# Side-chain requirements of a minibinder for a ribonuclease P protein

A phenylalanine on one helix of the Chloroflexota ribonuclease P protein component meets four side chains of the starting binder. Around it lies a site of mixed hydrophobic and basic character. All structures and binding outcomes described here come from computation rather than measurement.

Target: MYSKEGNNNFISLRSKSDFTRVFEQGRTFSNGMIVLKMAPNELSSNRFGIAVSKRIGNAVIRNKTKRRLKEIVRTLQIKQGWDVVLIARPQIKLAEFTQMQTSAKDIFSKAALLVPNTDN

Starting design: DDEDDEDEEEMIAELLVKAAIKKLREIIKEKGIKSLEELMKIAKEYYEAMEKGEALKKEEAYGSAYLANVTLIEVFGEEKKEELVKATEEYLNQ

Predicted complex (target, then binder):
């Protein structure tokens, strides 16, 4: 199934060196639920990592949180060429899906990673 | 699948600790900081400015170091905090 927007095929960050580069050289933004770390990657696409630790809850809660964040990211129009790591803060475990959507859109907006919707 | 996710999460936590240590050492060097308490106060001020969108780019890097420390405590727990504190104190005592 194609992404509805077509620009957010979810490619995972996986290598230690890529995470290290983002954490050491990248920019960081935060709000009450999410920490976003980002660095340019010189590719034509984005790569994403999502961290949800065991301290947020059991495996069910962590997997649900990770799935919700992935789904939200897929719906956003995000500038291409970035490695992005999202870190879920503990407050996220109590969030309704719509609160999580608002928080995710806010953090990507703070990071200046949203492109204008073509609907405009 | 869960075990692979736990390995990735632990890898991310370890890499965050390393990056946080590196960034805090940069702050210590640049500001001439002599204590962990002073370091955490300064880093917290940058983090708060960053949360408000008021930080300059250089200040943002310092806020990122504090945010990494806060994230380690909030998300990954006391063991990672202790690792960061130990590494920071060792550097201060050189």
């Amino acid at each position: 199934m194609y992404s509805k927007e077509g620009n957010n095929n979810f490619i995972s960050l996986r290598s230690k060196s890529d995470f290290t580069r983002v954490f050491e050289q990248g920019r960081t933004f935060s709000n009450g639920m999410i920490v976003l770390k980002m660095a340019p990657n010189e590719l034509s696409s984005n790569r994403f990592g999502i961290a949800v630790s065991k301290r947020i809850g059991n495996a069910v809660i962590r997997n649900k949180t990770k799935r919700r964040l992935k789904e939200i990211v897929r719906t956003l129009q995000i500038k291409q060429g970035w490695d992005v790591v999202l870190i879920a803060r503990p407050q996220i475990k109590l969030a309704e899906f719509t609160q999580m959507q608002t928080s995710a859109k806010d953090i990507f907006s703070k990071a200046a990673l949203l492109v204008p919707n073509t609907d405009n | 699948d869960d075990e692979d996710d736990e390995d990735e999460e632990e890898m991310i936590a370890e890499l965050l600790v390393k990056a946080a240590i590196k960034k805090l050492r940069e702050i210590i060097k640049e500001k001439g900081i002599k204590s962990l308490e002073e370091l955490m106060k300064i880093a917290k001020e940058y983090y708060e400015a960053m949360e408000k969108g008021e930080a300059l780019k250089k200040e943002e890097a310092y806020g990122s170091a504090y945010l990494a420390n806060v994230t380690l405590i909030e998300v990954f727990g006391e063991e990672k905090k202790e690792e960061l504190v130990k590494a920071t104190e060792e550097y201060l005592n050189q």

That phenylalanine is target F23, and it faces helix 1 of the 94-residue binder. Each mutant is compared with the parent, the best design so far. Target residues are labelled as such; all others are the binder's.

## 1. D5E, M11Q, Y47L and E51V

This mutant is predicted to bind much worse. In the parent, D5 pairs with target K66, M11 rests against target K16 and F19, and Y47 and E51 hydrogen-bond to target R89 and S30. Leucine and valine cannot form those side-chain bonds, but the mutant has no reliable pose to confirm a cause.

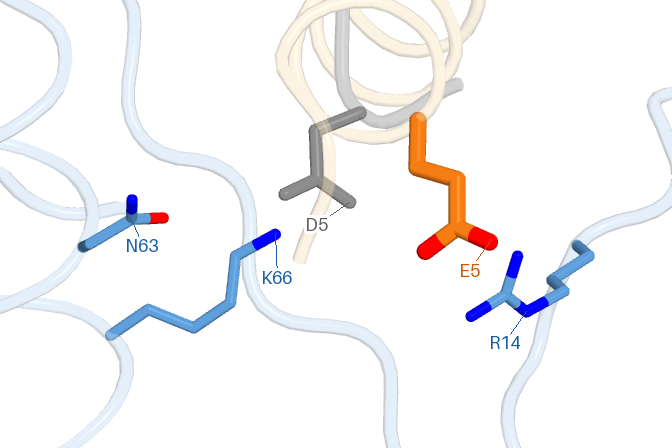
D5E near target N63 and K66, with the old side chain gray, the new one orange and target residues blue. Here and below, any dashes link polar atoms that lie close in one sampled model; the text follows the consensus of the predictions, so the two can differ.

## 2. M11Q, L16R, E60R and L67F

Together these substitutions are predicted to weaken binding greatly, leaving the pose uncertain. L16R introduces charge where leucine meets target F23 and I87, and E60R reverses the charge paired with target R27. Either could plausibly outweigh the other two changes.

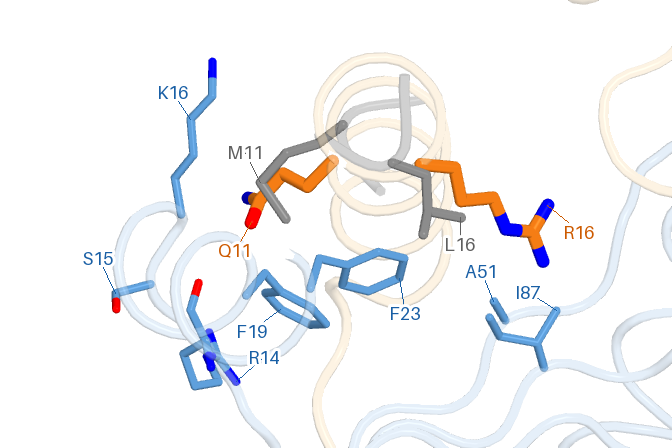
L16R and M11Q with target K16, F19, F23 and I87.

## 3. I12V, L16I, S64K and E74Q

Binding is again predicted to be much worse, with no dependable pose. I12V and L16I shorten or reshape side chains against target F23, S64K adds charge near target T28, and E74Q neutralizes a partner of target R89. Their effects cannot be separated.

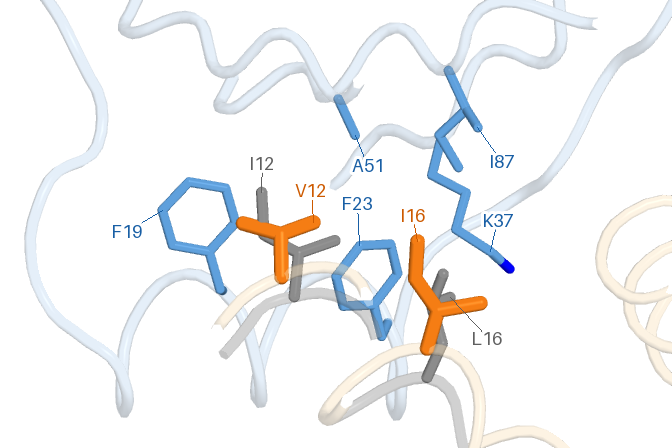
I12V and L16I with target F19, F23 and I87.

## 4. L24R and A49K

The pair is predicted to bind much better and becomes the parent. Neither position, in helices 1 and 2, steadily touches the target before or after. Elsewhere, M50 and K57 gain contact with target T28 and R27, and E60 bonds to the backbone of target T28, while L16 and L67 each lose a contact. The benefit appears indirect, and its origin is unexplained.

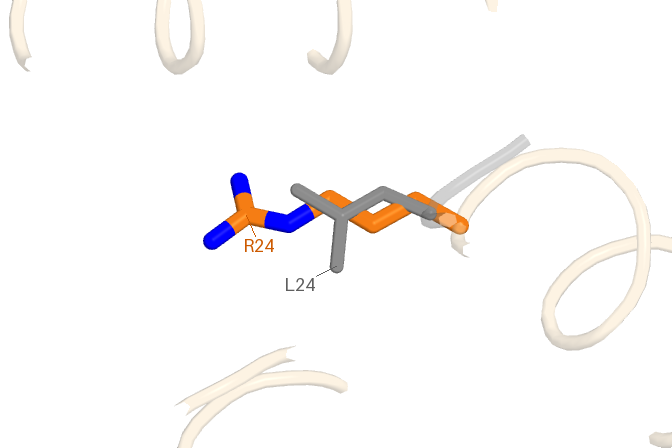
L24R, with no target residue close enough to draw.

## 5. E51H and F76W

These substitutions are predicted to weaken binding. H51 gives up the glutamate's hydrogen bond to target S30 and salt bridge to target R89, and Y47 also releases that arginine. W76 adds contact with target I87, apparently too little to compensate.

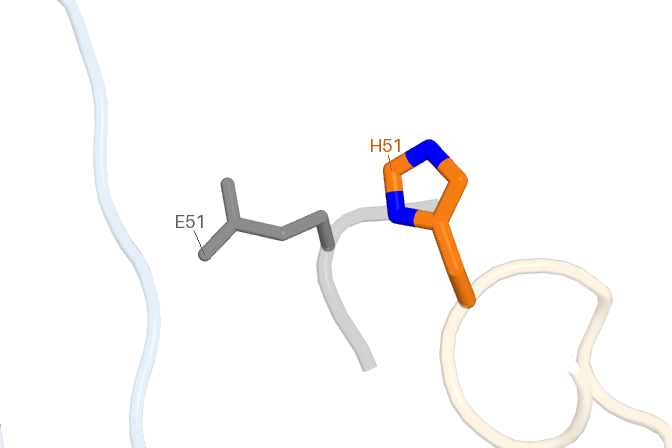
E51H, with the old binder laid onto the new pose and no target residue in range.

## 6. D1S, E9L, A19S and E74Q

This combination is predicted to bind better and is carried forward. L9 trades a salt bridge with target K66 for wider contact across target A51, V52 and S53, a largely nonpolar patch that plausibly suits leucine. Q74 hydrogen-bonds to target R89 in place of a salt bridge. S19 keeps the alanine's neighbours, and S1 stays off the interface. No single substitution can take the credit.

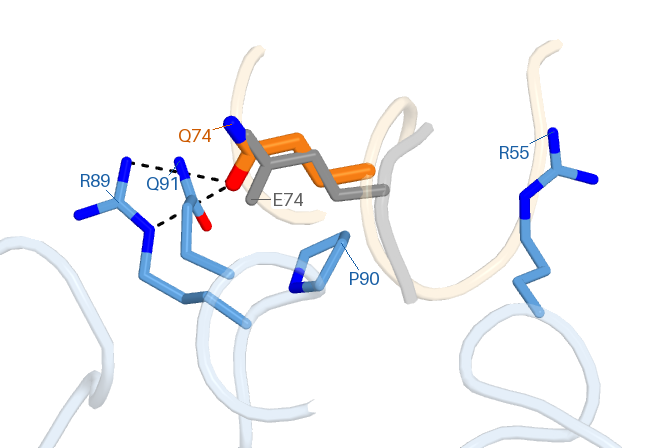
E74Q with target R55, R89 and P90.

## 7. D2E and L16G

Much weaker binding is predicted. Position 2 only grazes the target in either form, whereas G16 loses most of the leucine's contact with target F23. Glycine also tends to destabilize helices, making L16G the likelier cause.

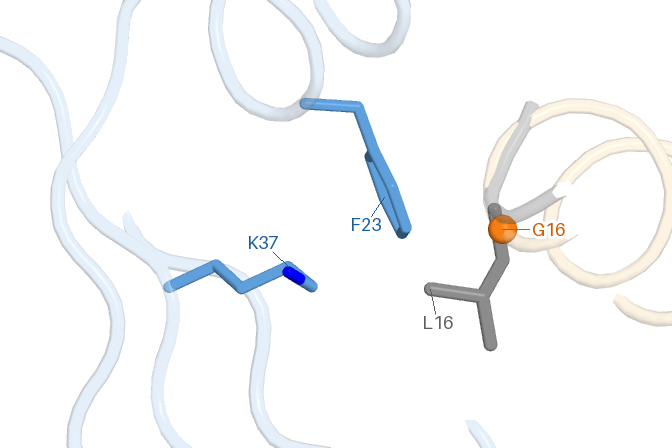
L16G with target F23 and K37.

## 8. K23Y and Q74E

The mutant is predicted to bind much worse. Y23 loses the lysine's faint contact with target F23, E24 and G26, and T71 leaves target I87. E74 restores the salt bridge to target R89, so the contacts do not readily explain so large a decline.

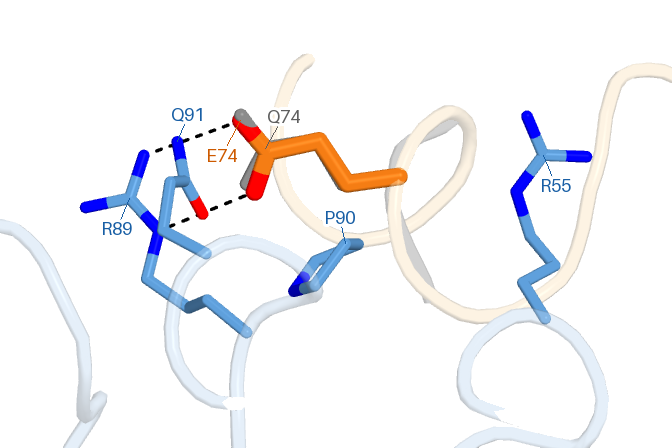
Q74E with target R55, R89 and P90.

## 9. L9E, I12L, M50S and I73G

These changes are predicted to weaken binding sharply. E9 bonds to the backbone of target V52 but gives up nonpolar contact, and S50 no longer reaches target T28. Y47 and E51 both let go of target R89. L12 retains the target phenylalanines, while G73 may loosen helix 3.

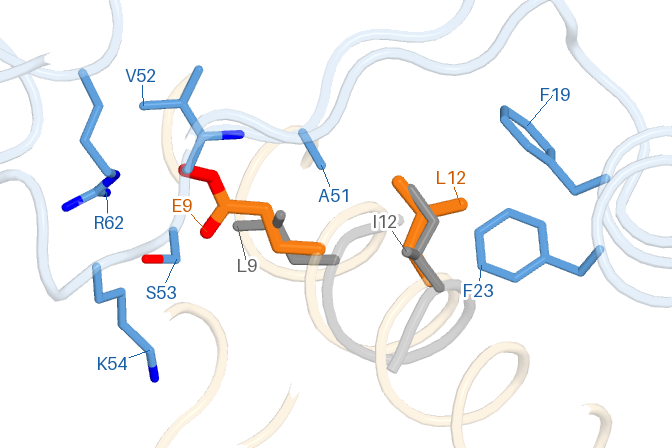
L9E and I12L with target F19, F23, A51 and V52.

## 10. L15F and L67N

The prediction is for much worse binding, without a trustworthy pose. Phenylalanine may crowd the space L15 fills against target F19, T20 and F23. Polar asparagine may be a poor match for target V35, which L67 covers.

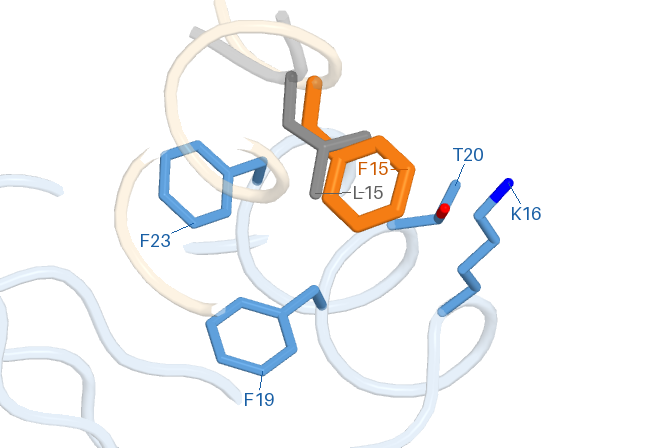
L15F with target F19, T20 and F23.

## 11. S19A, M50S, L67I and Q74E

This mutant is predicted to bind worse. A19 and I67 preserve the parent's contacts, but S50 again loses target T28. E74 pairs with target R89 while Y47 and E51 detach from it, suggesting that the new salt bridge comes at the expense of other bonds.

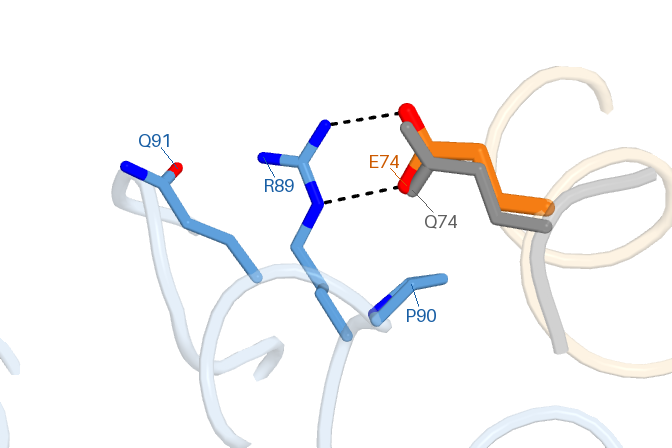
Q74E with target R89, P90 and Q91.

## 12. E6Y, S19T, E51R and I73V

A large weakening of binding is predicted. Y6 forfeits the salt bridge to target K54, and T19 loses target E24. R51 abandons target S30, R89 and K110, plausibly repelled by the two basic residues. Position 73 remains peripheral.

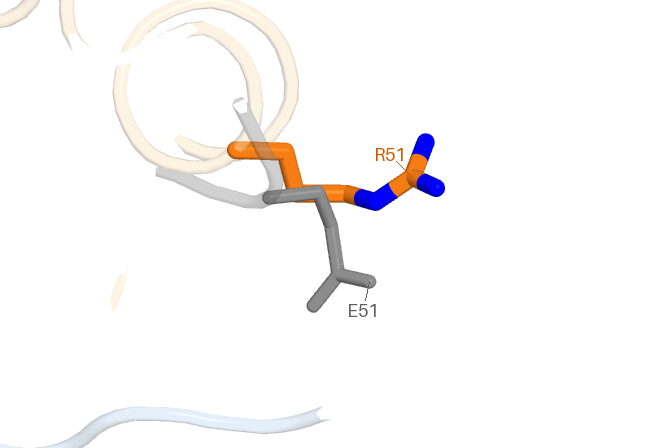
E51R, with the old binder laid onto the new pose and no target residue in range.

## 13. D5W and S19M

The two are predicted to weaken binding greatly. W5 exchanges the salt bridge with target K66 for nonpolar contact with target I50, A51 and K66, while M19 keeps the serine's neighbours. L9 slips off target V52 and S53, and M50 off target T28, suggesting that added bulk shifts the binder.

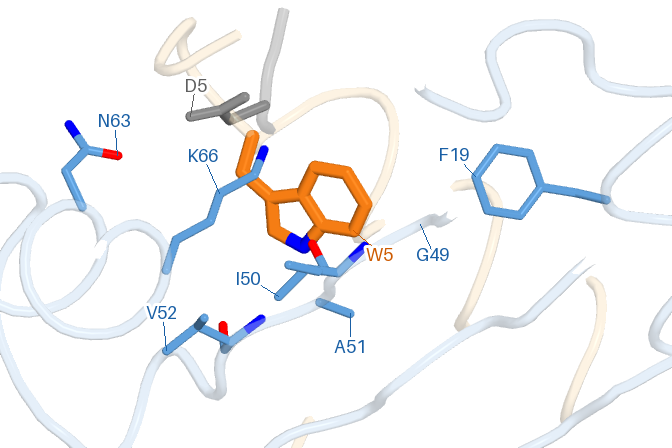
D5W with target I50, A51 and K66.

## 14. L15V, Y47L, K52I and F76L

This mutant is predicted to bind much worse and cannot be placed with confidence. Valine shortens the side chain facing target F19 and F23, and L47 lacks the hydroxyl that can bond to target R89. These seem likelier causes than changes at the peripheral K52 and F76.

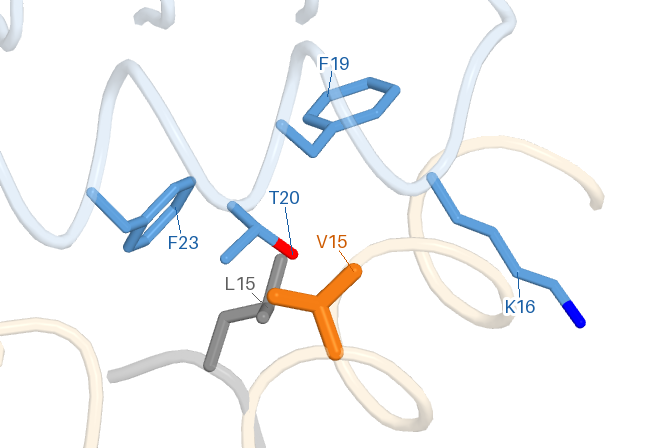
L15V with target F19, T20 and F23.

## 15. E51D and E60Q

Both substitutions are conservative, yet binding is predicted to be much worse. D51 keeps its charge but seems too short, losing target R89 and only brushing target S30 and K110. Q60 keeps its length but not its charge, retaining just a hydrogen bond to target R27 and losing target T28.

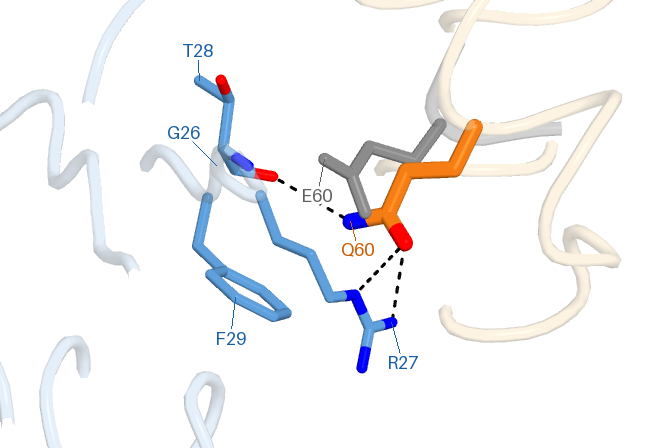
E60Q with target R27 and T28.

## 16. E8K, E51R, K52D and L67R

These substitutions are predicted to weaken binding severely. K8 leaves target F19 and sits near the like charge of target K66. R51 again loses its partners, D52 has no steady contact, and R67 moves from target S30 and V35 to target T28. Added positive charge probably suits this basic surface poorly.

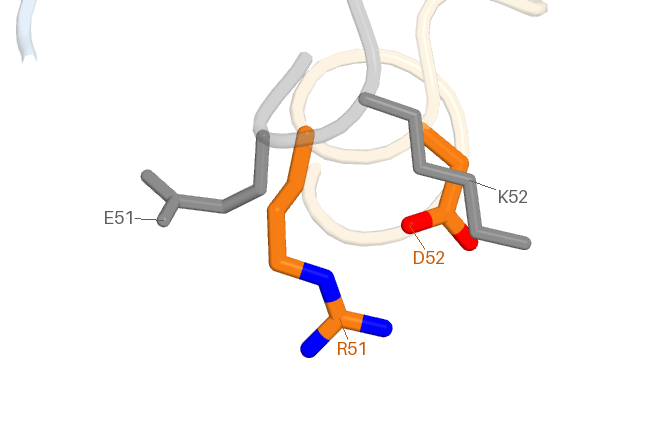
E51R and K52D, with the old binder laid onto the new pose and no target residue in range.

## 17. E8L, E60D, V75T and G77R

Far worse binding is predicted, and the pose is unresolved. In the parent, E8 touches target F19, E60 pairs with target R27 and V75 meets target I87. A shorter acid, a more polar position 75 or an arginine near target R55 could each contribute.

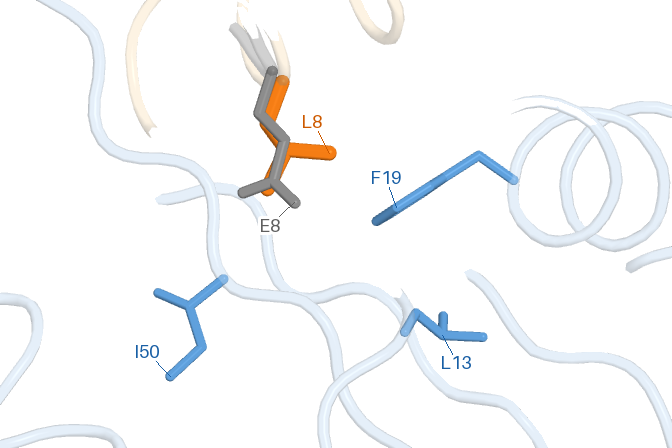
E8L with target L13, F19 and I50.

## What the predictions favor

The best design is mutant 6, which carries D1S, E9L, A19S, L24R, A49K and E74Q. It is predicted to bind much better than the start, with a confidently modelled interface.

Final design: SDEDDEDELEMIAELLVKSAIKKRREIIKEKGIKSLEELMKIAKEYYEKMEKGEALKKEEAYGSAYLANVTLIQVFGEEKKEELVKATEEYLNQ

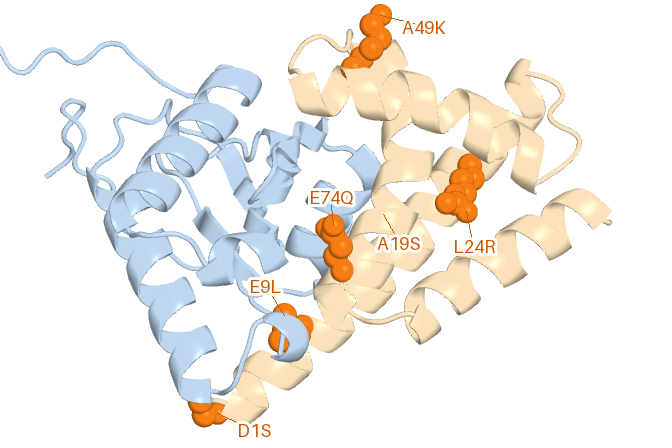
The final complex, with the target pale blue, the binder pale orange and side chains that differ from the start as orange spheres.

Every mutant changes several positions, so individual preferences remain inferences. The predictions favor medium-sized hydrophobic side chains along helix 1: M11, I12, L15 and L16 over target F19 and F23, and L9 against target A51 and V52. M50, L67 and V75 extend this contact to target T28, V35 and I87.

The basic parts of the site favor well-placed acids: D5 for target K66, E6 for target K54, and full-length glutamates at 51 and 60 for target R89 and R27. Y47 and neutral Q74 add hydrogen bonds to target R89. Changes to avoid include shortening those glutamates, adding positive charge opposite basic residues, removing the side chain at 16, and placing bulky residues at 5 and 19.